The target is a TPM domain-containing protein from Moraxellaceae.

Target sequence: MRHIPQKSLSRLFRQLIFVPYLHNRWLSGELKMTLSKRIAQAERGHRGEIRLIIENHLPIGIAYDKDCHGRALQLFGEYGVWDTAHNTGVLIYVNLCEHDLQIIADRGIDAHACDNWQSLCQNTLIYFKKGEMADGLEWLIGEIGRLLNQYFPCDDVSGNELPDAVVYLK

Starting nanobody, numbered sequentially along the chain: EVQLVESGGGVVQPGGSLRLSCVASRIISSLKSMAWYRQTPGNQRDWLATIKSGGSTRYADSVKGRFTVSRDNAKNTVYLQMNSLRPEDTALYYCRDVDNDYWGQGTLVTVSS

Structure prediction before any mutation:
Amino acid sequence: MRHIPQKSLSRLFRQLIFVPYLHNRWLSGELKMTLSKRIAQAERGHRGEIRLIIENHLPIGIAYDKDCHGRALQLFGEYGVWDTAHNTGVLIYVNLCEHDLQIIADRGIDAHACDNWQSLCQNTLIYFKKGEMADGLEWLIGEIGRLLNQYFPCDDVSGNELPDAVVYLK
Amino acid sequence: EVQLVESGGGVVQPGGSLRLSCVASRIISSLKSMAWYRQTPGNQRDWLATIKSGGSTRYADSVKGRFTVSRDNAKNTVYLQMNSLRPEDTALYYCRDVDNDYWGQGTLVTVSS
Repeated sequence: MRHIPQKSLSRLFRQLIFVPYLHNRWLSGELKMTLSKRIAQAERGHRGEIRLIIENHLPIGIAYDKDCHGRALQLFGEYGVWDTAHNTGVLIYVNLCEHDLQIIADRGIDAHACDNWQSLCQNTLIYFKKGEMADGLEWLIGEIGRLLNQYFPCDDVSGNELPDAVVYLK
Repeated sequence: EVQLVESGGGVVQPGGSLRLSCVASRIISSLKSMAWYRQTPGNQRDWLATIKSGGSTRYADSVKGRFTVSRDNAKNTVYLQMNSLRPEDTALYYCRDVDNDYWGQGTLVTVSS
């Protein structure tokens, strides 16, 4: 079923007044490197690939027409998360302005693990509410890695179909 | 390291067509995921289409049905066929090696009466 987000002037206005300096101090260069290493670790022993994208706010040009789910679907396509041999890519998208977390899993994963994504989102958002953004993301990456190892194990350590680097969109 | 060179841009009337080319300096494995973007002055680059090495493609909603991305691996070239062009398609068009984050210099497309 195609996602059809509601048009929202209030969502557009929130992006226009968003002040990144107040909301992105936790995301240091050191933390981005740490999260990238956690992704590389989480990709070991299975066919799954994990991509993390963190964005300050929705682009002004789309904020009236798209919500965070629609943005995550666009980024899934753009960053080639679908480009895995067995359709086992997972996108973690965090929008700082909207305080929103999206997990978009490719078809190969949804067929086996779709019930787990909502629980993982809810648990991660508990960390975010406490101001523990870094801990929440490290926990989430670990849990996704564990699930992918459970459902898509591979004797060959081949977790390099997608880059592990964290993408930060200003 | 790969060098990407776009070509095929120019001036075309509304409703017209252009085919852009992106030639890569490296062979084969560095062309796993290639993408096209465009940029108008004062705006961020907009993603248009991605093609993987096996030929599978994905498109932004704004160009789906009008633009087609393809590749010729023997020539290390990625193409963007643009049909039914509109004035709002006027932009500088870039290709990108998505996995390694290399960009071309861009080729200008102008759609005007």

All structures and outcomes here come from comparing computed predictions, and none is measured.

Problem: Is Thr50Asn, in the binder's CDR2, likely to strengthen binding?

Solution: No, it is predicted to weaken it. Thr50 hydrogen-bonds to the backbone of target Glu78 and rests against target Trp82. The mutant cannot be placed reliably, so its contacts are unknown, but threonine's shape may suit this spot better.

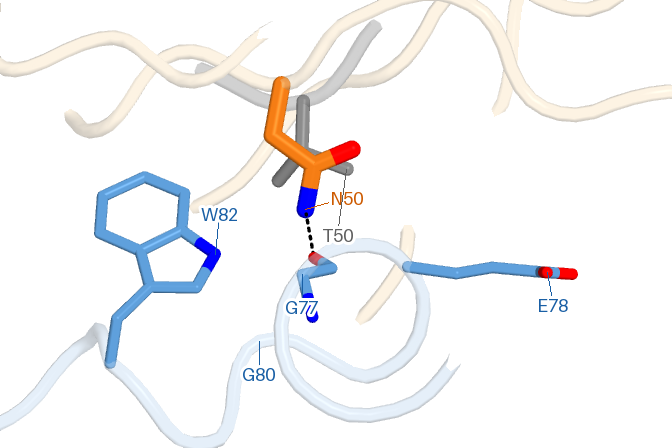
Thr50Asn is shown with the old side chain in gray, the new one in orange, and target residues including Glu78 and Trp82 in blue. The close-ups each come from a single predicted structure, whose polar contacts are dashed; a bond that most other predictions lack is treated as absent in the text.

Problem: Identify the predicted impact of Val98Arg, in CDR3, on binding strength.

Solution: Predicted binding strength decreases. Val98 lies against target Tyr79, whereas the mutant has no dependable modelled position. A long, charged side chain is probably a poor substitute at this hydrophobic contact.

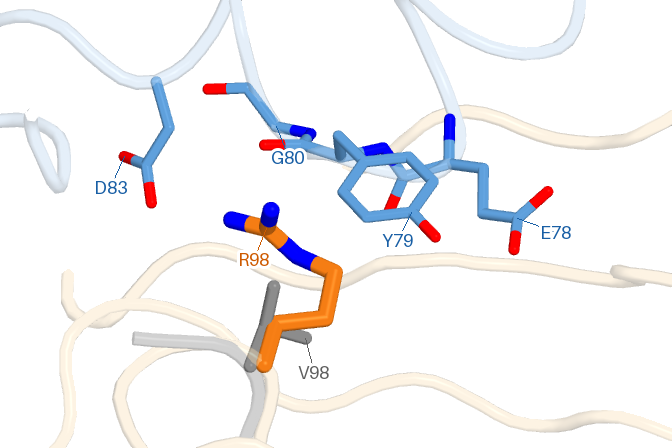
Val98Arg is shown with target Glu78, Tyr79 and Asp83.

Problem: What is the expected effect of Lys52Asn, in CDR2, on binding?

Solution: It is expected to enhance binding greatly. Asn52 keeps lysine's packing against target Trp82 and Asp83 and adds a hydrogen bond to Asp83. The short amide seems better placed to engage that carboxylate than the long lysine, despite giving up a complementary charge. This mutant becomes the current lead.

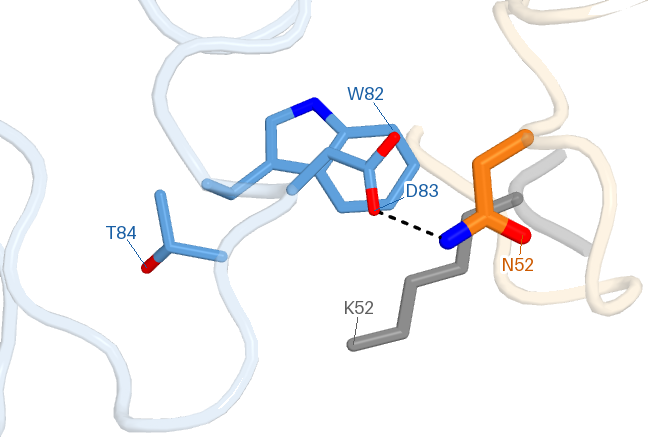
Lys52Asn is shown with target Trp82, Asp83 and Thr84.

Problem: Indicate whether Ser56Asn, in CDR2, raises, lowers or preserves predicted binding.

Solution: It lowers predicted binding. Ser56 sits against target Trp82, while Asn56 only grazes it. The larger side chain may be unable to settle as closely beside the ring.

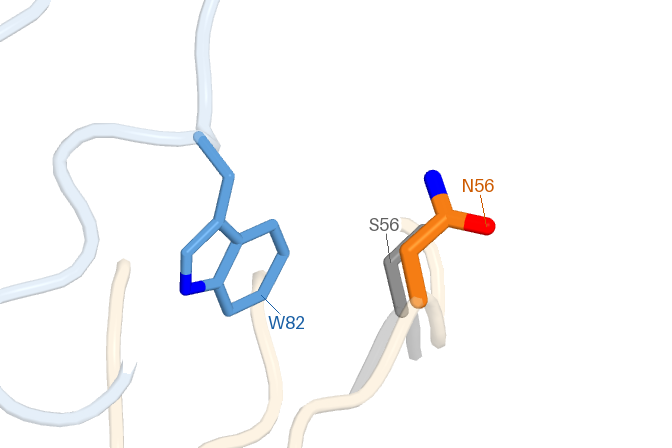
Ser56Asn is shown with target Trp82.

Problem: Where does the CDR2 mutant Arg58Leu land relative to the current lead?

Solution: Far below it, by prediction. In the current lead, Arg58 contacts target Gly77 and Trp82, close to the like charge of target Arg107. Leucine removes that possible repulsion, yet no convincing complex emerges, suggesting that arginine contributes more than it costs.

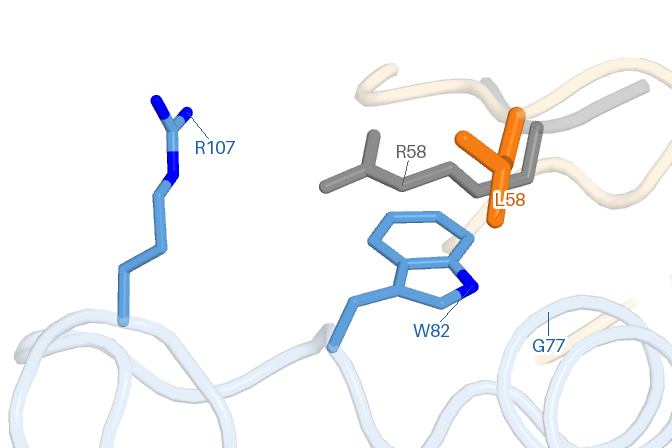
Arg58Leu is shown with target Gly77, Trp82 and Arg107.

Problem: Is Thr50Ser likely to strengthen binding?

Solution: No, it is predicted to weaken it sharply. Serine retains a hydroxyl that could bond to the backbone of target Glu78 but lacks threonine's methyl group. That methyl may support packing against target Trp82, although the mutant's placement is too uncertain to confirm this.

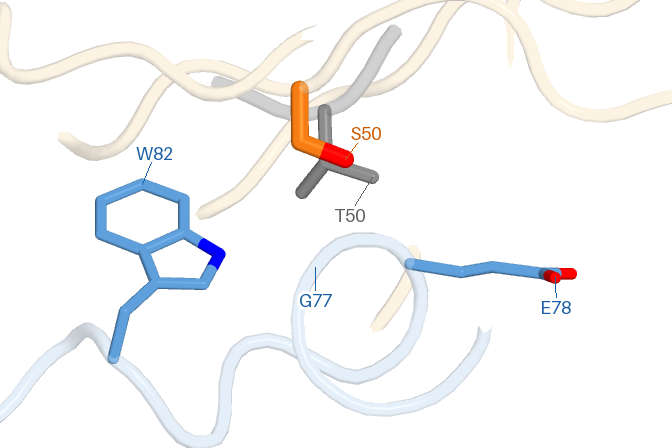
Thr50Ser is shown with target Gly77, Glu78 and Trp82.

Problem: Identify the predicted impact of Arg58Gly on binding strength.

Solution: Predicted binding strength decreases greatly, and no trustworthy arrangement is found. Glycine removes the side chain that lies along target Gly77 and Trp82, and it may also loosen the binder's backbone.

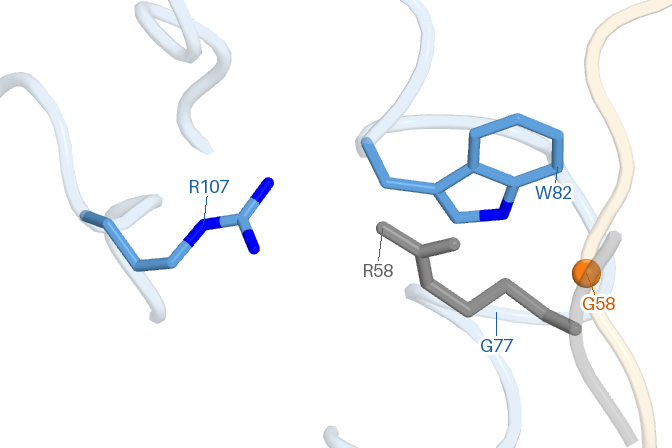
Arg58Gly is shown with target Gly77, Trp82 and Arg107.

Problem: What is the expected effect of Thr50Asn now that the binder carries Asn52?

Solution: It is expected to diminish binding greatly. Asn50 hydrogen-bonds to the target backbone at Gly77 as well as Glu78, but gives up threonine's contact with Trp82. Binder Ser56 also loses its packing against target Trp82, and binder Arg58 against target Gly77. The added hydrogen bond apparently cannot repay these losses.

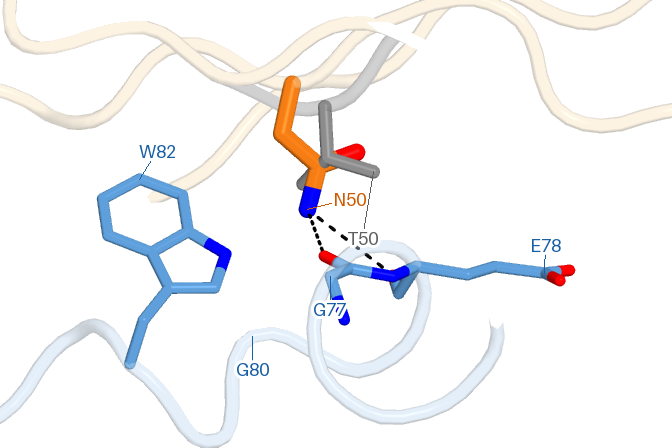
Thr50Asn is shown with target Gly77, Glu78, Gly80 and Trp82.

Problem: Indicate whether Arg58Ile raises, lowers or preserves predicted binding.

Solution: It lowers predicted binding. Like arginine, isoleucine contacts target Gly77 and Trp82, and it puts no positive charge near target Arg107. The contacts do not explain the decline.

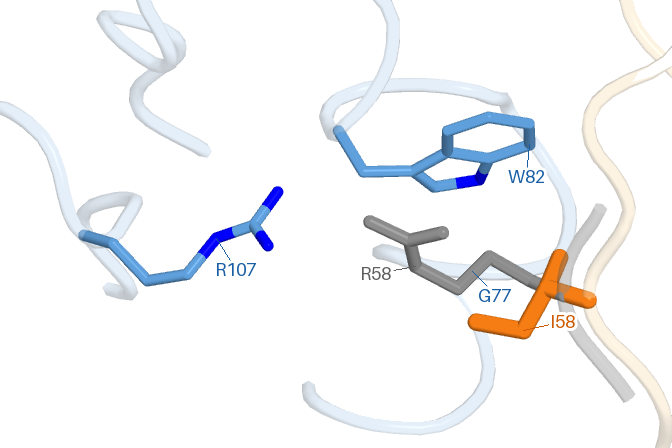
Arg58Ile is shown with target Gly77, Trp82 and Arg107.

Problem: Where does the Val98Phe mutant land relative to the current lead?

Solution: Above it, by prediction. Phe98 keeps valine's contact with target Tyr79 and also reaches Glu78, though binder Asp99 no longer rests on target Pro163. The broad aromatic ring probably covers this helical patch more fully. Val98Phe joins Lys52Asn in the current lead.

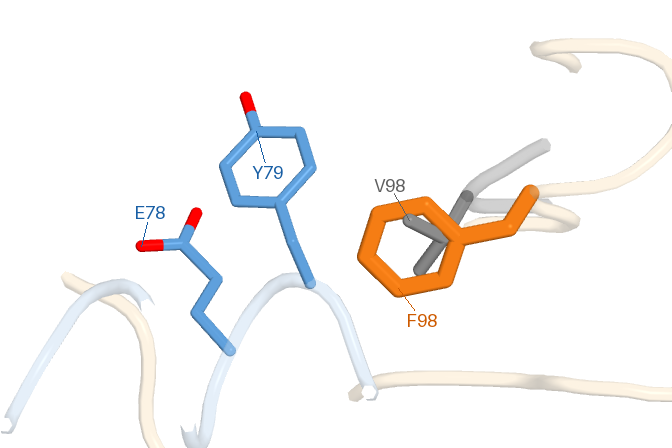
Val98Phe is shown with target Glu78 and Tyr79.

Problem: Is Asn52Tyr likely to strengthen binding?

Solution: No, it is predicted to weaken it severely. Asn52 fits against target Trp82 and hydrogen-bonds to Asp83, whereas the mutant finds no reliable placement. Tyrosine's bulk probably crowds the site and forfeits that bond.

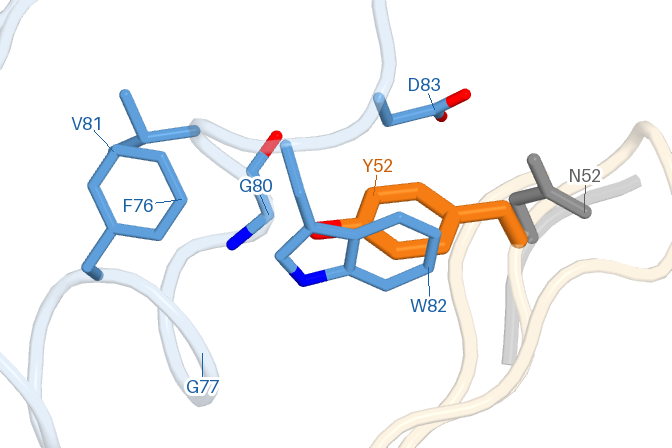
Asn52Tyr is laid onto the earlier design's pose, with target residues including Trp82 and Asp83.

Problem: Identify the predicted impact of Thr57Tyr, in CDR2, on binding strength.

Solution: Predicted binding strength is essentially unaffected. Both threonine and tyrosine merely brush target Trp82, so this side chain seems to contribute little to the interface. The current lead keeps Thr57.

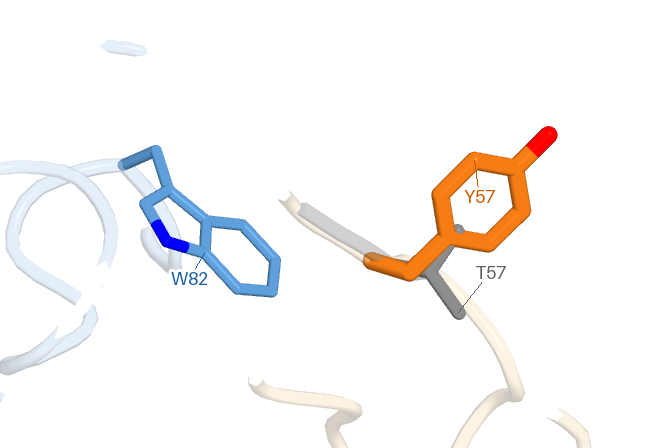
Thr57Tyr is shown with target Trp82.

Problem: What is the expected effect of Ser56Leu on binding?

Solution: It is expected to diminish binding. Both residues lie against target Trp82, so the contacts offer no clear cause. Together with Ser56Asn, the result suggests a preference for a small residue here.

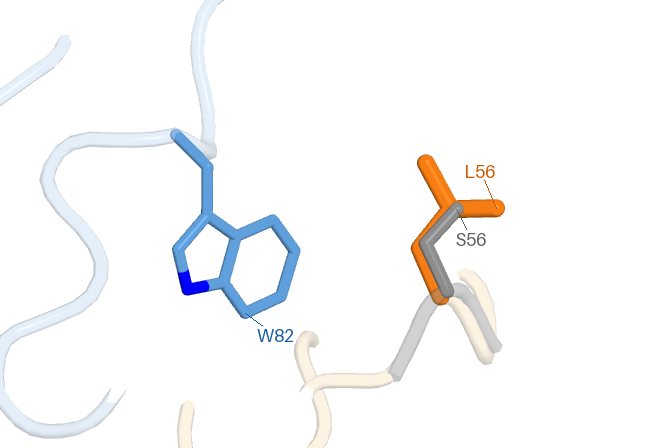
Ser56Leu is shown with target Trp82.

Problem: Indicate whether Ser33Arg, in CDR1, raises, lowers or preserves predicted binding.

Solution: It raises predicted binding. Ser33 hardly reaches target Asp83. Arg33 packs against it, forms a salt bridge with it, and hydrogen-bonds to the backbone of target Glu161. Arginine's length and positive charge appear well suited to these acidic loops. The mutation is carried into the current lead.

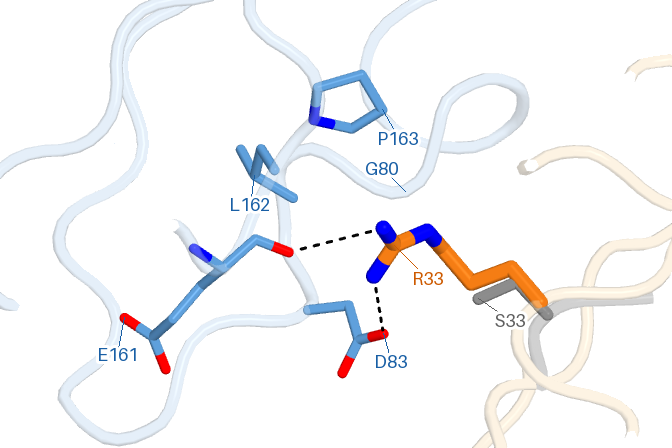
Ser33Arg is shown with target Asp83, Glu161, Leu162 and Pro163.

Problem: Where does the Phe98Trp mutant land relative to the current lead?

Solution: Below it, by prediction. Trp98 retains the packing against target Glu78 and Tyr79 and adds a hydrogen bond to the Glu78 backbone. However, binder Arg33 and Thr50 lose their hydrogen bonds to the target backbone at Glu161 and Glu78 respectively, and binder Ser56 loses its packing against target Trp82. The larger ring may nudge the whole binder out of position.

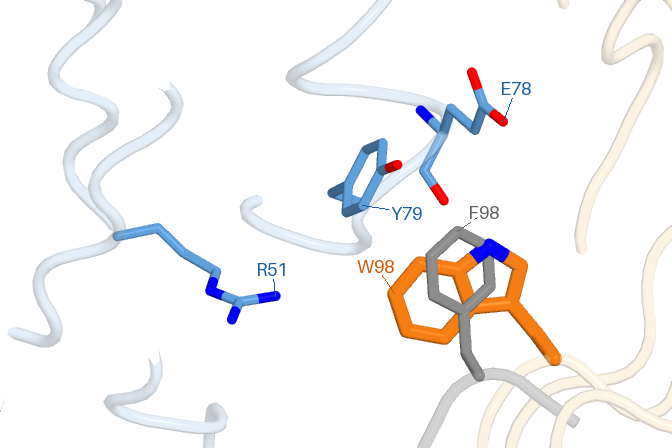
Phe98Trp is shown with target Arg51, Glu78 and Tyr79.

Problem: Is Asn52Lys, which restores the starting residue, likely to strengthen binding?

Solution: No, it is predicted to weaken it greatly. The mutation removes the amide that hydrogen-bonds to target Asp83, and the complex can no longer be modelled with confidence. Asn52 appears to remain important even with Arg33 and Phe98 in the binder.

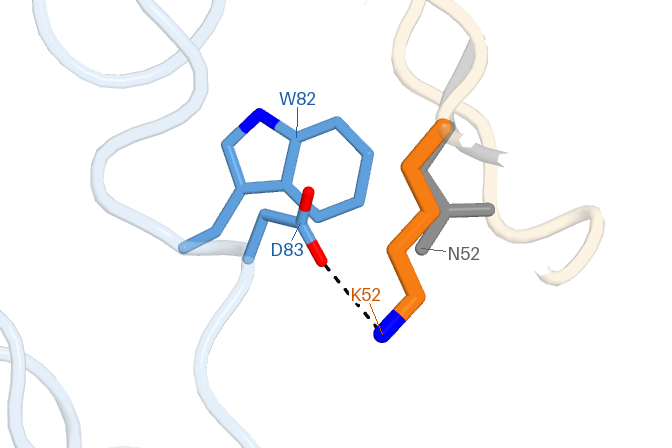
Asn52Lys is shown with target Trp82 and Asp83.

The best design overall is Ser33Arg/Lys52Asn/Val98Phe. It is predicted to bind far better than the starting nanobody, with a confidently modelled interface.

Final sequence: EVQLVESGGGVVQPGGSLRLSCVASRIISSLKRMAWYRQTPGNQRDWLATINSGGSTRYADSVKGRFTVSRDNAKNTVYLQMNSLRPEDTALYYCRDFDNDYWGQGTLVTVSS

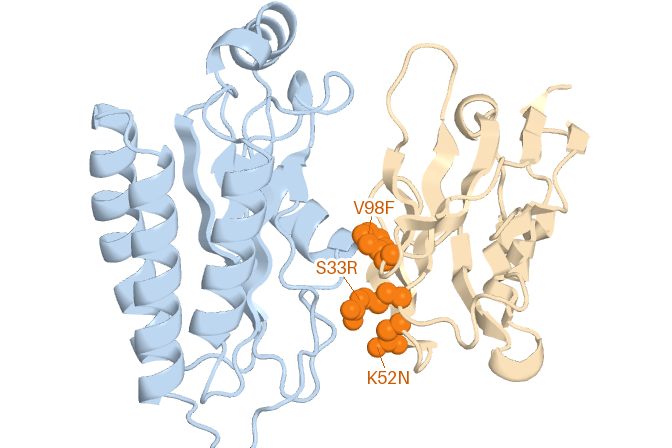
The final complex is shown with the target in pale blue, the binder in pale orange, and the side chains that differ from the start as orange spheres.

The predictions favor a binder that covers target Glu78, Tyr79 and Trp82 while offering polar partners to Asp83. The clearest gain comes from a short amide at binder position 52, hydrogen-bonded to target Asp83. A long, positive arginine at 33 forms a salt bridge with the same residue, and phenylalanine at 98 spans target Glu78 and Tyr79.

Around target Trp82, the favored binder residues are threonine at 50, with both its hydroxyl and its methyl, a small serine at 56, and arginine at 58 despite the nearby like charge. Position 57 tolerates tyrosine without benefit. The binder's framework also takes part, though no mutant tests it: Tyr37 hydrogen-bonds to target Glu78, Trp47 lies along target Gln74, Gly77 and Glu78, and Asp61 forms a salt bridge with target Lys66 in the final model.

On the binder, the predictions disfavor lysine or tyrosine at 52, arginine or tryptophan at 98, serine or asparagine at 50, asparagine or leucine at 56, and leucine, isoleucine or glycine at 58. They also caution against gaining a hydrogen bond at the expense of established contacts nearby.